# A nanobody against a Bacteroidota prolyl isomerase

A tryptophan, set in a short helix among other aromatic and aliphatic residues, marks this site on a peptidyl-prolyl cis-trans isomerase from Bacteroidota. The binder was a 124-residue nanobody.

Target sequence: MKKLLGLLSLVSISFVSFAQTQAEKDDAILQKYFAEHKIKATKTPSGLYYVINQKGSGDNAKAGQNVTVNYTGKLLDGKPFDSNVDPQFNHVQPFSFTLGNHQVISGWDEGIAHYNKGAKGTLYVPSTLGYGPQARGPLPANAIMIFDVELVDAK

Starting nanobody: QVQLVESGGGLVQAGDSLRLACAASGIISSLLGMGWFRQAPGKEREYIARINVSDGATYYADSVKGRYTISRDNAKNTAYLQMNSLKPEDTANYYCAAFKPSDGGYYPPLTIYWGQGTQVTVSS

Structure prediction before any mutation:
């Protein structure tokens, strides 16, 4: 008489019930957002998402180059919180920085490198690649940010 | 204002290990992360490693990946850089950095605070 192998599938789901990280929470929110808005964005290993809306020319921007960027930043509800091209924010002027030198949030140092000169794109930045858990000005705690960007120049 | 104090640099031989420490103080409540950069003579300052304050995630430059480990003691606001399998080309002045949102209300800029540097010399 063969023993019934009662292998208990008491596979511990508790092993996967560790506290969800903020990066995981942000990614779940972004995946829902993309499904709802029918957005096809490319995910990077860091959890950054990007879209190339219009290709420019030449090579992509590289770490160490001075880049000039036009941008509008907004929350997931579409409310803008900053722009260097929208006069309502009172600083319509070029914005330049050294790419990959941590002069900007991590999502930008990584994200701008996906664009060549003249490209327009959208960065979807999880809070862990942005400003983290502290609310600041118009940004709530753990803000997920959307940046419409144009790479004006890369040298 | 953020003050950074590095320690742990020195002269070692190829293959040795060293541990650098950087203690952060001042107005640090909005600190996003800490990191390490290095500058060899005649070279530009090079990014090495970063650790996020919020989730402890770590990032490394390719030149040191697998040999260096960054960590942080949250209670002491201190970042550490464990450097293993040191090579003569790792000889540099090592700078602690702290990353904080810029005060001007502009996004995405950060303000980077720098330590004074600690020298690491690896002899062959």
């Amino acid at each position: 008489m063969k023993k019934l192998l009662g292998l208990l599938s008491l596979v511990s789901i508790s092993f996967v019930s560790f506290a969800q990280t903020q990066a995981e929470k942000d990614d779940a929110i972004l995946q829902k957002y993309f499904a709802e808005h029918k957005i096809k964005a490319t995910k990077t290993p860091s959890g950054l998402y990007y879209v190339i809306n219009q290709k420019g020319s030449g090579d992509n921007a590289k770490a160490g180059q001075n880049v000039t960027v036009n941008y509008t930043g907004k929350l997931l509800d579409g409310k803008p919180f900053d722009s260097n091209v929208d006069p309502q924010f009172n600083h319509v002027q070029p914005f330049s920085f050294t790419l990959g030198n941590h002069q900007v949030i991590s999502g930008w140092d990584e994200g701008i490198a996906h664009y060549n000169k003249g490209a327009k794109g959208t960065l979807y930045v999880p809070s862990t690649l942005g400003y983290g858990p502290q609310a600041r000005g118009p940004l709530p705690a753990n803000a997920i940010m959307i940046f419409d960007v144009e790479l004006v120049d890369a040298k | 204002q953020v003050q950074l104090v590095e320690s742990g640099g020195g002269l070692v031989q190829a293959g040795d290990s060293l541990r650098l420490a950087c203690a952060a103080s001042g107005i640090i409540s909005s600190l996003l992360g800490m990191g390490w950069f290095r500058q060899a003579p005649g070279k530009e300052r090079e990014y090495i490693a970063r650790i996020n304050v919020s989730d402890g995630a770590t990032y490394y430059a390719d030149s040191v990946k697998g040999r260096y480990t960054i960590s942080r003691d949250n209670a002491k606001n201190t970042a550490y850089l464990q450097m293993n399998s040191l090579k003569p080309e790792d000889t540099a002045n090592y700078y602690c950095a702290a990353f904080k949102p810029s005060d001007g209300g502009y996004y995405p800029p950060l303000t980077i605070y720098w330590g004074q540097g600690t020298q690491v010399t690896v002899s062959s």

All structures were modelled, and computation, not experiment, decided whether a mutation strengthened binding, weakened it or left it alone. Numbering runs sequentially along each chain, not by an antibody scheme.

In the starting model, CDR3 made most of the contacts. Its Pro108 sat against the target's Trp108, Tyr71, Phe95, Val104 and Ile105, with its own Tyr107 packed alongside. Framework, CDR2 and CDR3 residues gathered around target His102. Each mutant was built on and compared with the reference, the best design up to that point.

## Serine 30 to histidine, leucine 110 to tyrosine

This pair was computed to be strongly unfavorable and was dropped. Ser30 in CDR1 had only grazed target Gln134, whereas Leu110 in CDR3 had lain against target Gln103, Val104 and Ile105, with a main-chain hydrogen bond to Gln103. The mutant could not be placed reliably. A tyrosine may have been too bulky for that close fit.

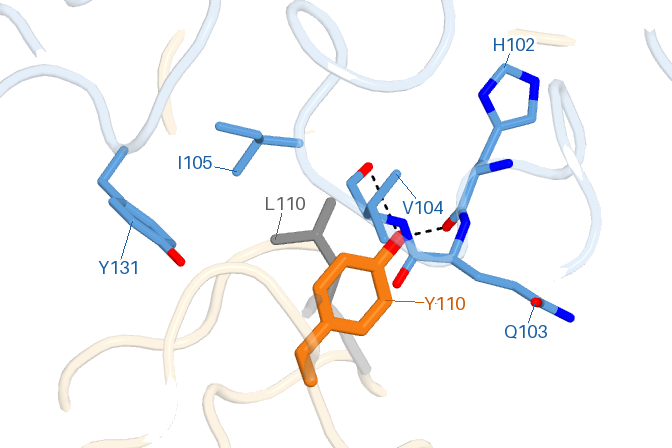
Leucine 110 to tyrosine beside target Gln103, Val104 and Ile105, with the old side chain gray, the new one orange and target residues blue. The close-ups each come from a single predicted structure, whose polar contacts are dashed; the discussion ignores those that don't recur across predictions.

## Aspartate 55 to threonine, phenylalanine 99 to tyrosine

Together these were computed to be unfavorable, and the reference stood. Asp55 in CDR2 had brushed target Thr128, and Phe99 in CDR3 had rested on target His102. With no trustworthy model of the mutant, the lost charge and the added hydroxyl both remained possible causes.

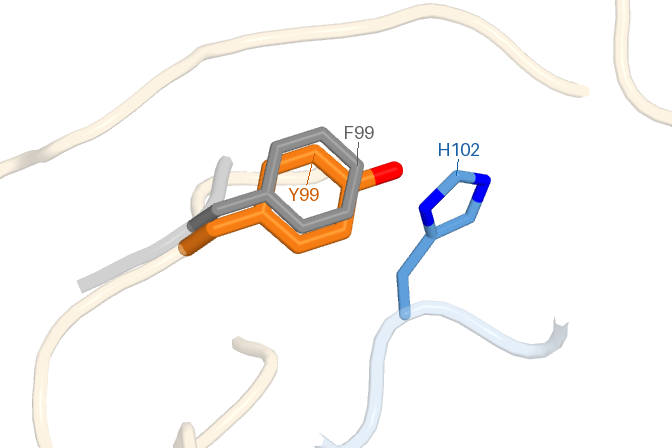
Phenylalanine 99 to tyrosine beside target His102.

## Serine 30 to histidine, proline 108 to valine

The computed effect was roughly neutral, so neither mutation was kept. His30 now packed against target Gln134. Val108 preserved proline's backbone hydrogen bonds to target Ile105 and Tyr131, and traded side-chain contact with Ile105 for Phe147. The pocket thus seemed to want a hydrophobic group without requiring proline. Since His30 was tolerated here, Tyr110 became the likelier cause of the first mutant's decline.

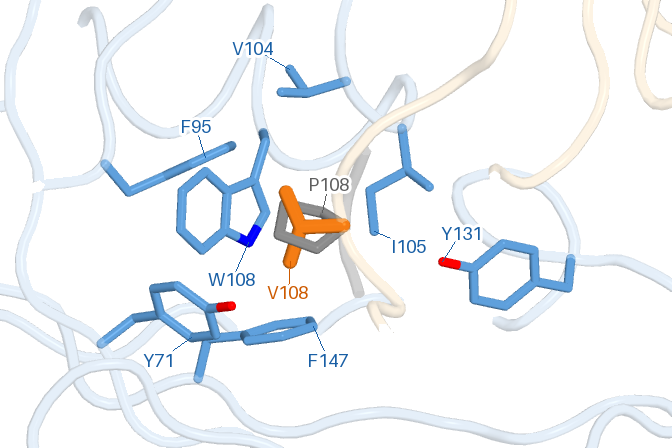
Proline 108 to valine among target Tyr71, Phe95, Trp108 and Phe147.

## Proline 101 to serine

This single mutation was computed to be highly unfavorable and was discarded. Pro101 in CDR3 had packed against target Tyr131 and Arg136, and the serine mutant gave no dependable complex. Proline offers a nonpolar surface and restrains the backbone, and either could have helped seat the loop.

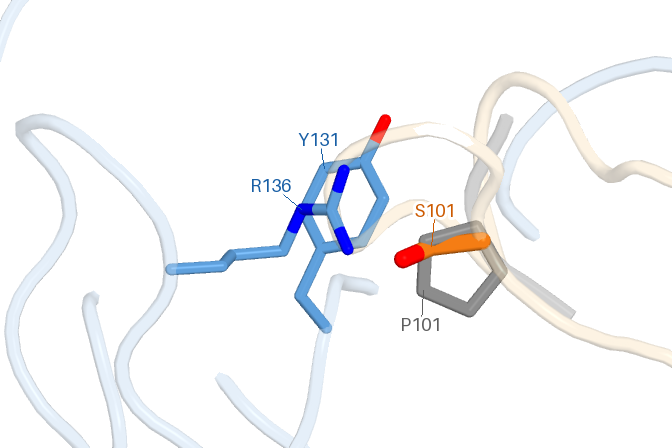
Proline 101 to serine, laid onto the earlier pose beside target Tyr131 and Arg136.

## Proline 109 to histidine

Histidine here was computed to be favorable, and the mutant became the reference. Like the proline, it lay against target Phe95, so the differences were mostly elsewhere in CDR3. Binder Tyr106 gained packing on target Tyr71 and Phe95 and a hydrogen bond to Gln93, while binder Tyr107 and Pro108 gave up some contacts. Removing this proline may have let the loop settle differently.

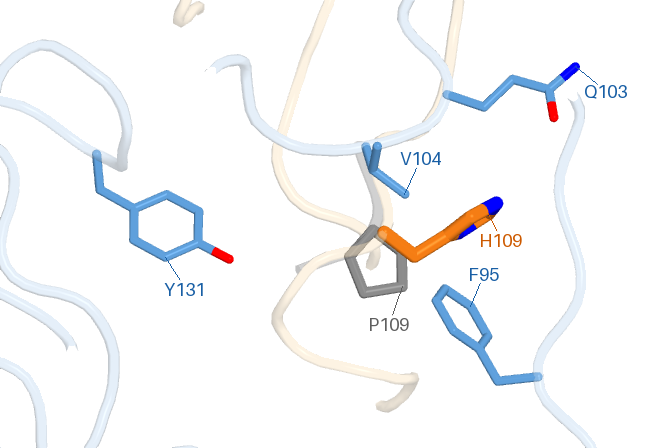
Proline 109 to histidine near target Phe95 and Val104.

## Arginine 50 to serine, serine 54 to lysine

These CDR2 mutations were computed to be very unfavorable and were not retained. Arg50 had hydrogen-bonded to target His102 and Ser106, and Ser54 had touched target Pro133. No reliable pose emerged. Serine may have been too short to reach the histidine, or lysine ill suited to the nonpolar proline ring.

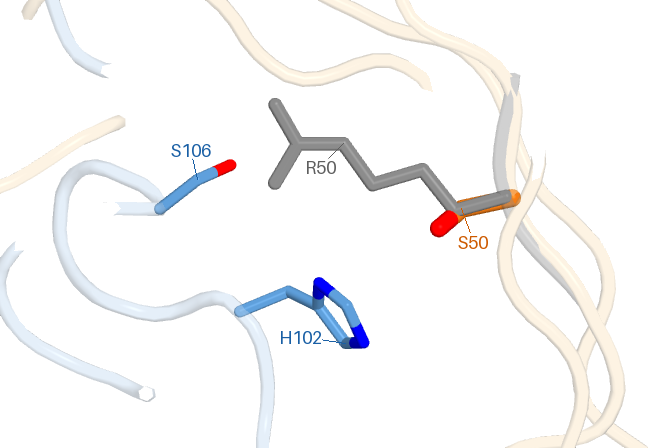
Arginine 50 to serine, laid onto the earlier pose near target His102 and Ser106.

## Serine 102 to glycine, tyrosine 106 to leucine

The reference stayed, as this CDR3 pair was computed to be sharply unfavorable. Gly102 kept serine's backbone hydrogen bond to target Arg136. Leu106 still touched target His91 but lost tyrosine's packing on Tyr71 and Phe95 and its hydrogen bond to Gln93. Losing the ring and hydroxyl was the more visible explanation, though glycine could also have loosened the loop.

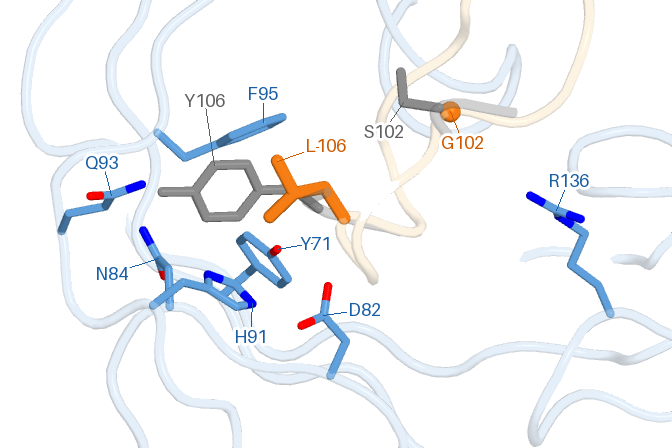
Tyrosine 106 to leucine and serine 102 to glycine, with target His91, Gln93, Phe95 and Arg136.

## Serine 102 to tryptophan

On its own, this mutation was computed to be strongly unfavorable, and it was set aside. The backbone hydrogen bond to target Arg136 survived, and the large indole found no new partner. The contacts did not explain the decline.

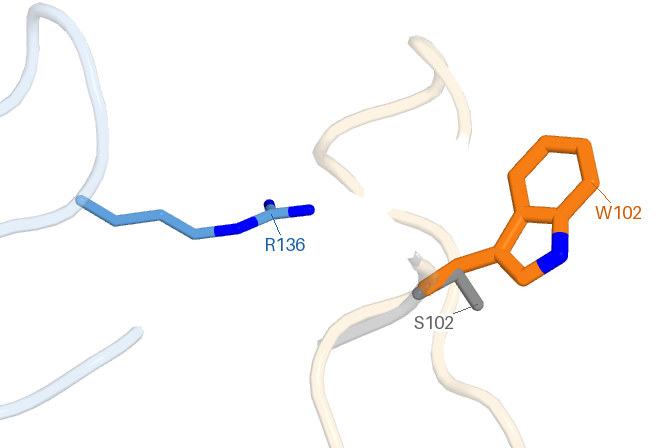
Serine 102 to tryptophan beside target Arg136.

## Proline 108 to methionine, leucine 110 to isoleucine

A new reference came from this pair, which was computed to be favorable. In the preceding reference, Pro108 had packed on target Tyr71, Trp108 and Phe147. Met108 held these, also reached Phe95, Val104 and Ile105, and made a backbone hydrogen bond to Tyr131. Ile110 kept leucine's contacts and added target Tyr131. A long, flexible methionine plausibly filled the pocket more completely, but the two contributions could not be separated.

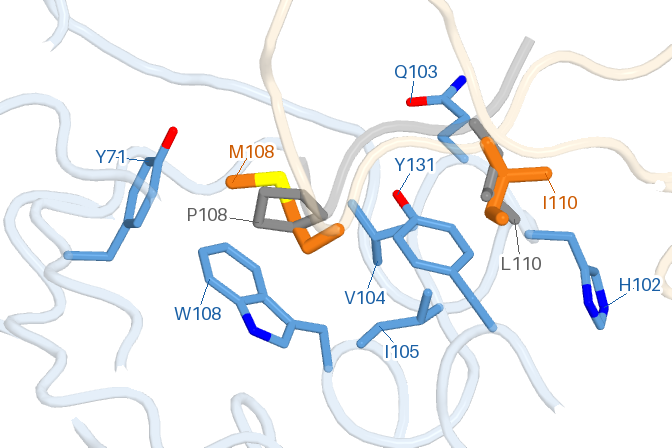
Proline 108 to methionine and leucine 110 to isoleucine, with target Tyr71, Val104, Ile105, Trp108 and Tyr131.

## Phenylalanine 99 to leucine, serine 102 to asparagine

These were computed to make little difference and were not carried forward. Leu99 hardly reached target His102, where phenylalanine had packed, although binder Arg50 gained a hydrogen bond to that histidine. Asn102 maintained the backbone bond to target Arg136, suggesting that a modest polar residue could stand in for serine.

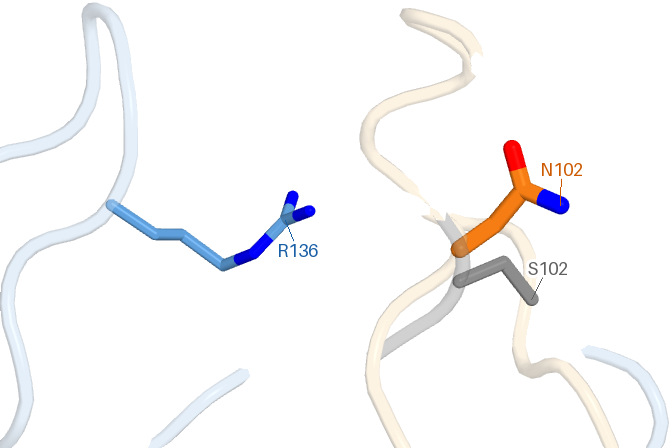
Serine 102 to asparagine beside target Arg136.

## Proline 101 to phenylalanine, methionine 108 to tyrosine

The combination was computed to be severely unfavorable, leaving the reference unchanged. It removed both the proline against target Tyr131 and Arg136 and the methionine in the pocket at target Trp108, and no convincing complex was found. A rigid tyrosine may not have fitted, but losing Pro101 had already been costly by itself.

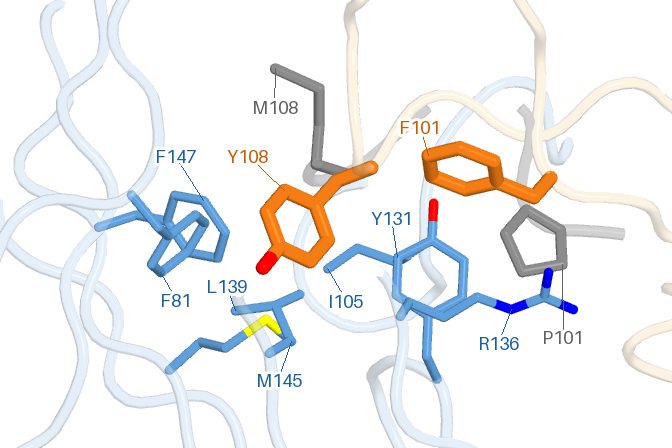
Methionine 108 to tyrosine and proline 101 to phenylalanine, with target Ile105, Tyr131, Arg136 and Phe147.

## Serine 54 to isoleucine, histidine 109 to lysine

Computed to be favorable, both mutations passed into the reference. Ser54 had touched only target Pro133, but Ile54 spread across Thr128, Gly132 and Pro133, and nearby binder Asn52 gained a hydrogen bond to the Thr128 backbone. Lys109 reproduced histidine's packing on target Phe95 and backbone bond to Tyr131. The broader nonpolar contact at 54 was the more apparent gain, though it was never tested alone.

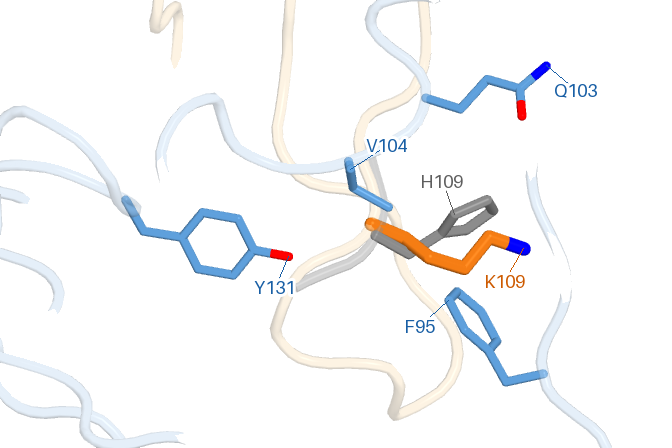
Histidine 109 to lysine near target Phe95 and Tyr131.

## Serine 29 to tyrosine, isoleucine 110 to glutamine

This mutant was computed to be heavily unfavorable and went no further. Tyr29 in CDR1, like serine, merely skimmed target Gln134. Gln110 formed hydrogen bonds to the backbone of target His102 and Val104 but lost packing on Gln103 and Ile105. The salt bridge from binder Asp103 to target Arg136 also disappeared. The new bonds probably did not repay burying an amide in place of a hydrocarbon.

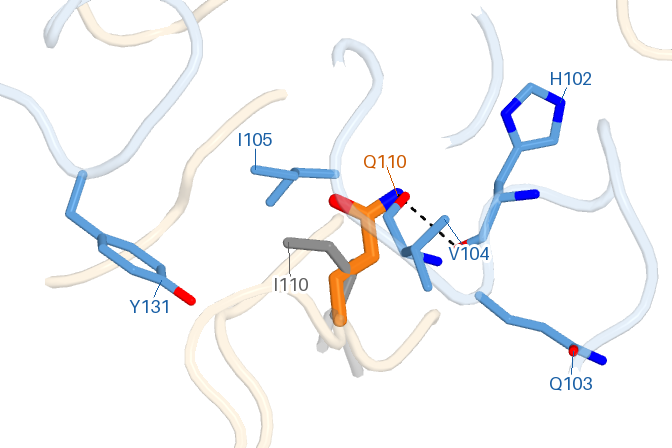
Isoleucine 110 to glutamine beside target His102, Gln103, Val104 and Ile105.

## Arginine 50 to glutamate, phenylalanine 99 to tryptophan

The two were computed to be favorable together and were adopted. Despite the reversed charge, Glu50 hydrogen-bonded to target His102 as arginine had, and Trp99 took over phenylalanine's packing on the same ring. Binder Ile110 gained contact with that histidine as framework Phe37 lost it, and binder Ser29 formed hydrogen bonds to target Gln134. A carboxylate and a broad indole may complement an imidazole well, although neither could be credited individually.

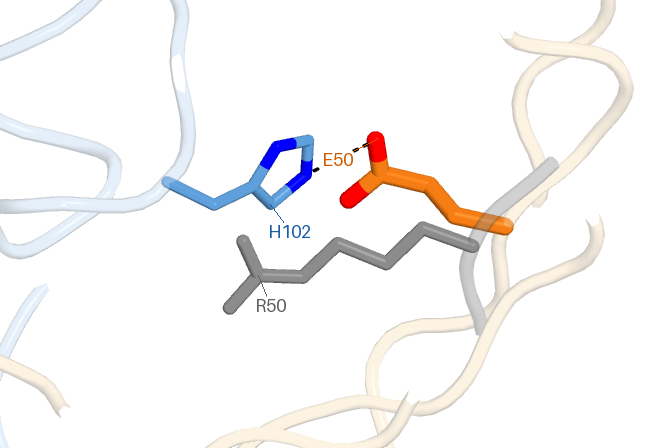
Arginine 50 to glutamate beside target His102.

## Proline 101 to valine, tyrosine 107 to lysine

These mutations were computed to be markedly unfavorable and were rejected. Pro101 had rested on target Tyr131 and Arg136, while Tyr107 had packed among those residues and Phe81, Asp82, Pro138 and Leu139. The mutant had no credible pose. Lysine would be unlikely to replace so broad an aromatic contact, and the missing proline again clouded the attribution.

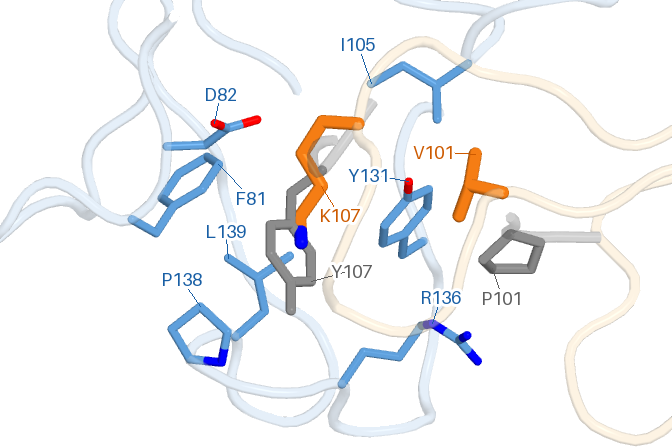
Tyrosine 107 to lysine and proline 101 to valine, laid onto the earlier pose near target Phe81, Asp82, Tyr131 and Arg136.

## What the target wants from a binder

The best design carried Glu50, Ile54, Trp99, Met108, Lys109 and Ile110. It was computed to be far more favorable than the start, with a confidently modelled interface.

Final nanobody: QVQLVESGGGLVQAGDSLRLACAASGIISSLLGMGWFRQAPGKEREYIAEINVIDGATYYADSVKGRYTISRDNAKNTAYLQMNSLKPEDTANYYCAAWKPSDGGYYMKITIYWGQGTQVTVSS

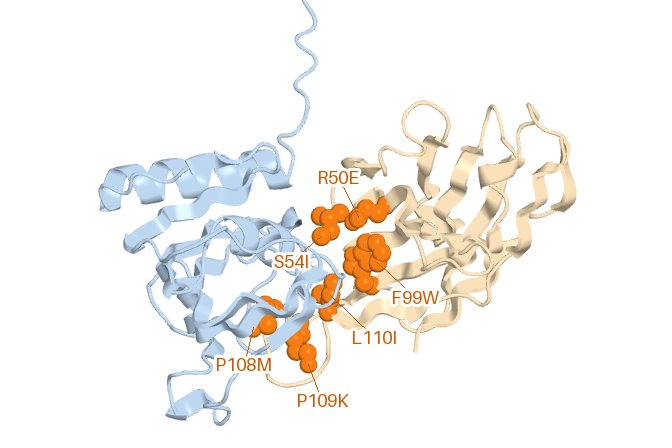
The final complex, with the target pale blue, the binder pale orange and side chains that differ from the start as orange spheres.

The predictions favor a CDR3 anchored by a flexible hydrophobic residue at 108, in the pocket at target Trp108, and a branched aliphatic at 110, against target Val104 and Ile105. Both positions also pair their backbone with the target's. They favor keeping binder Pro101, Tyr106 and Tyr107, with histidine or lysine in place of proline at 109. Around target His102, the preferred combination was glutamate at 50 and tryptophan at 99, and a nonpolar residue at 54 appeared to suit target Pro133.

The clearest things to avoid, each computed to be unfavorable alone, were serine at binder position 101 and tryptophan at 102. Paired mutations also cautioned against tyrosine at 108, tyrosine or glutamine at 110, and removing the aromatic rings at 106 and 107.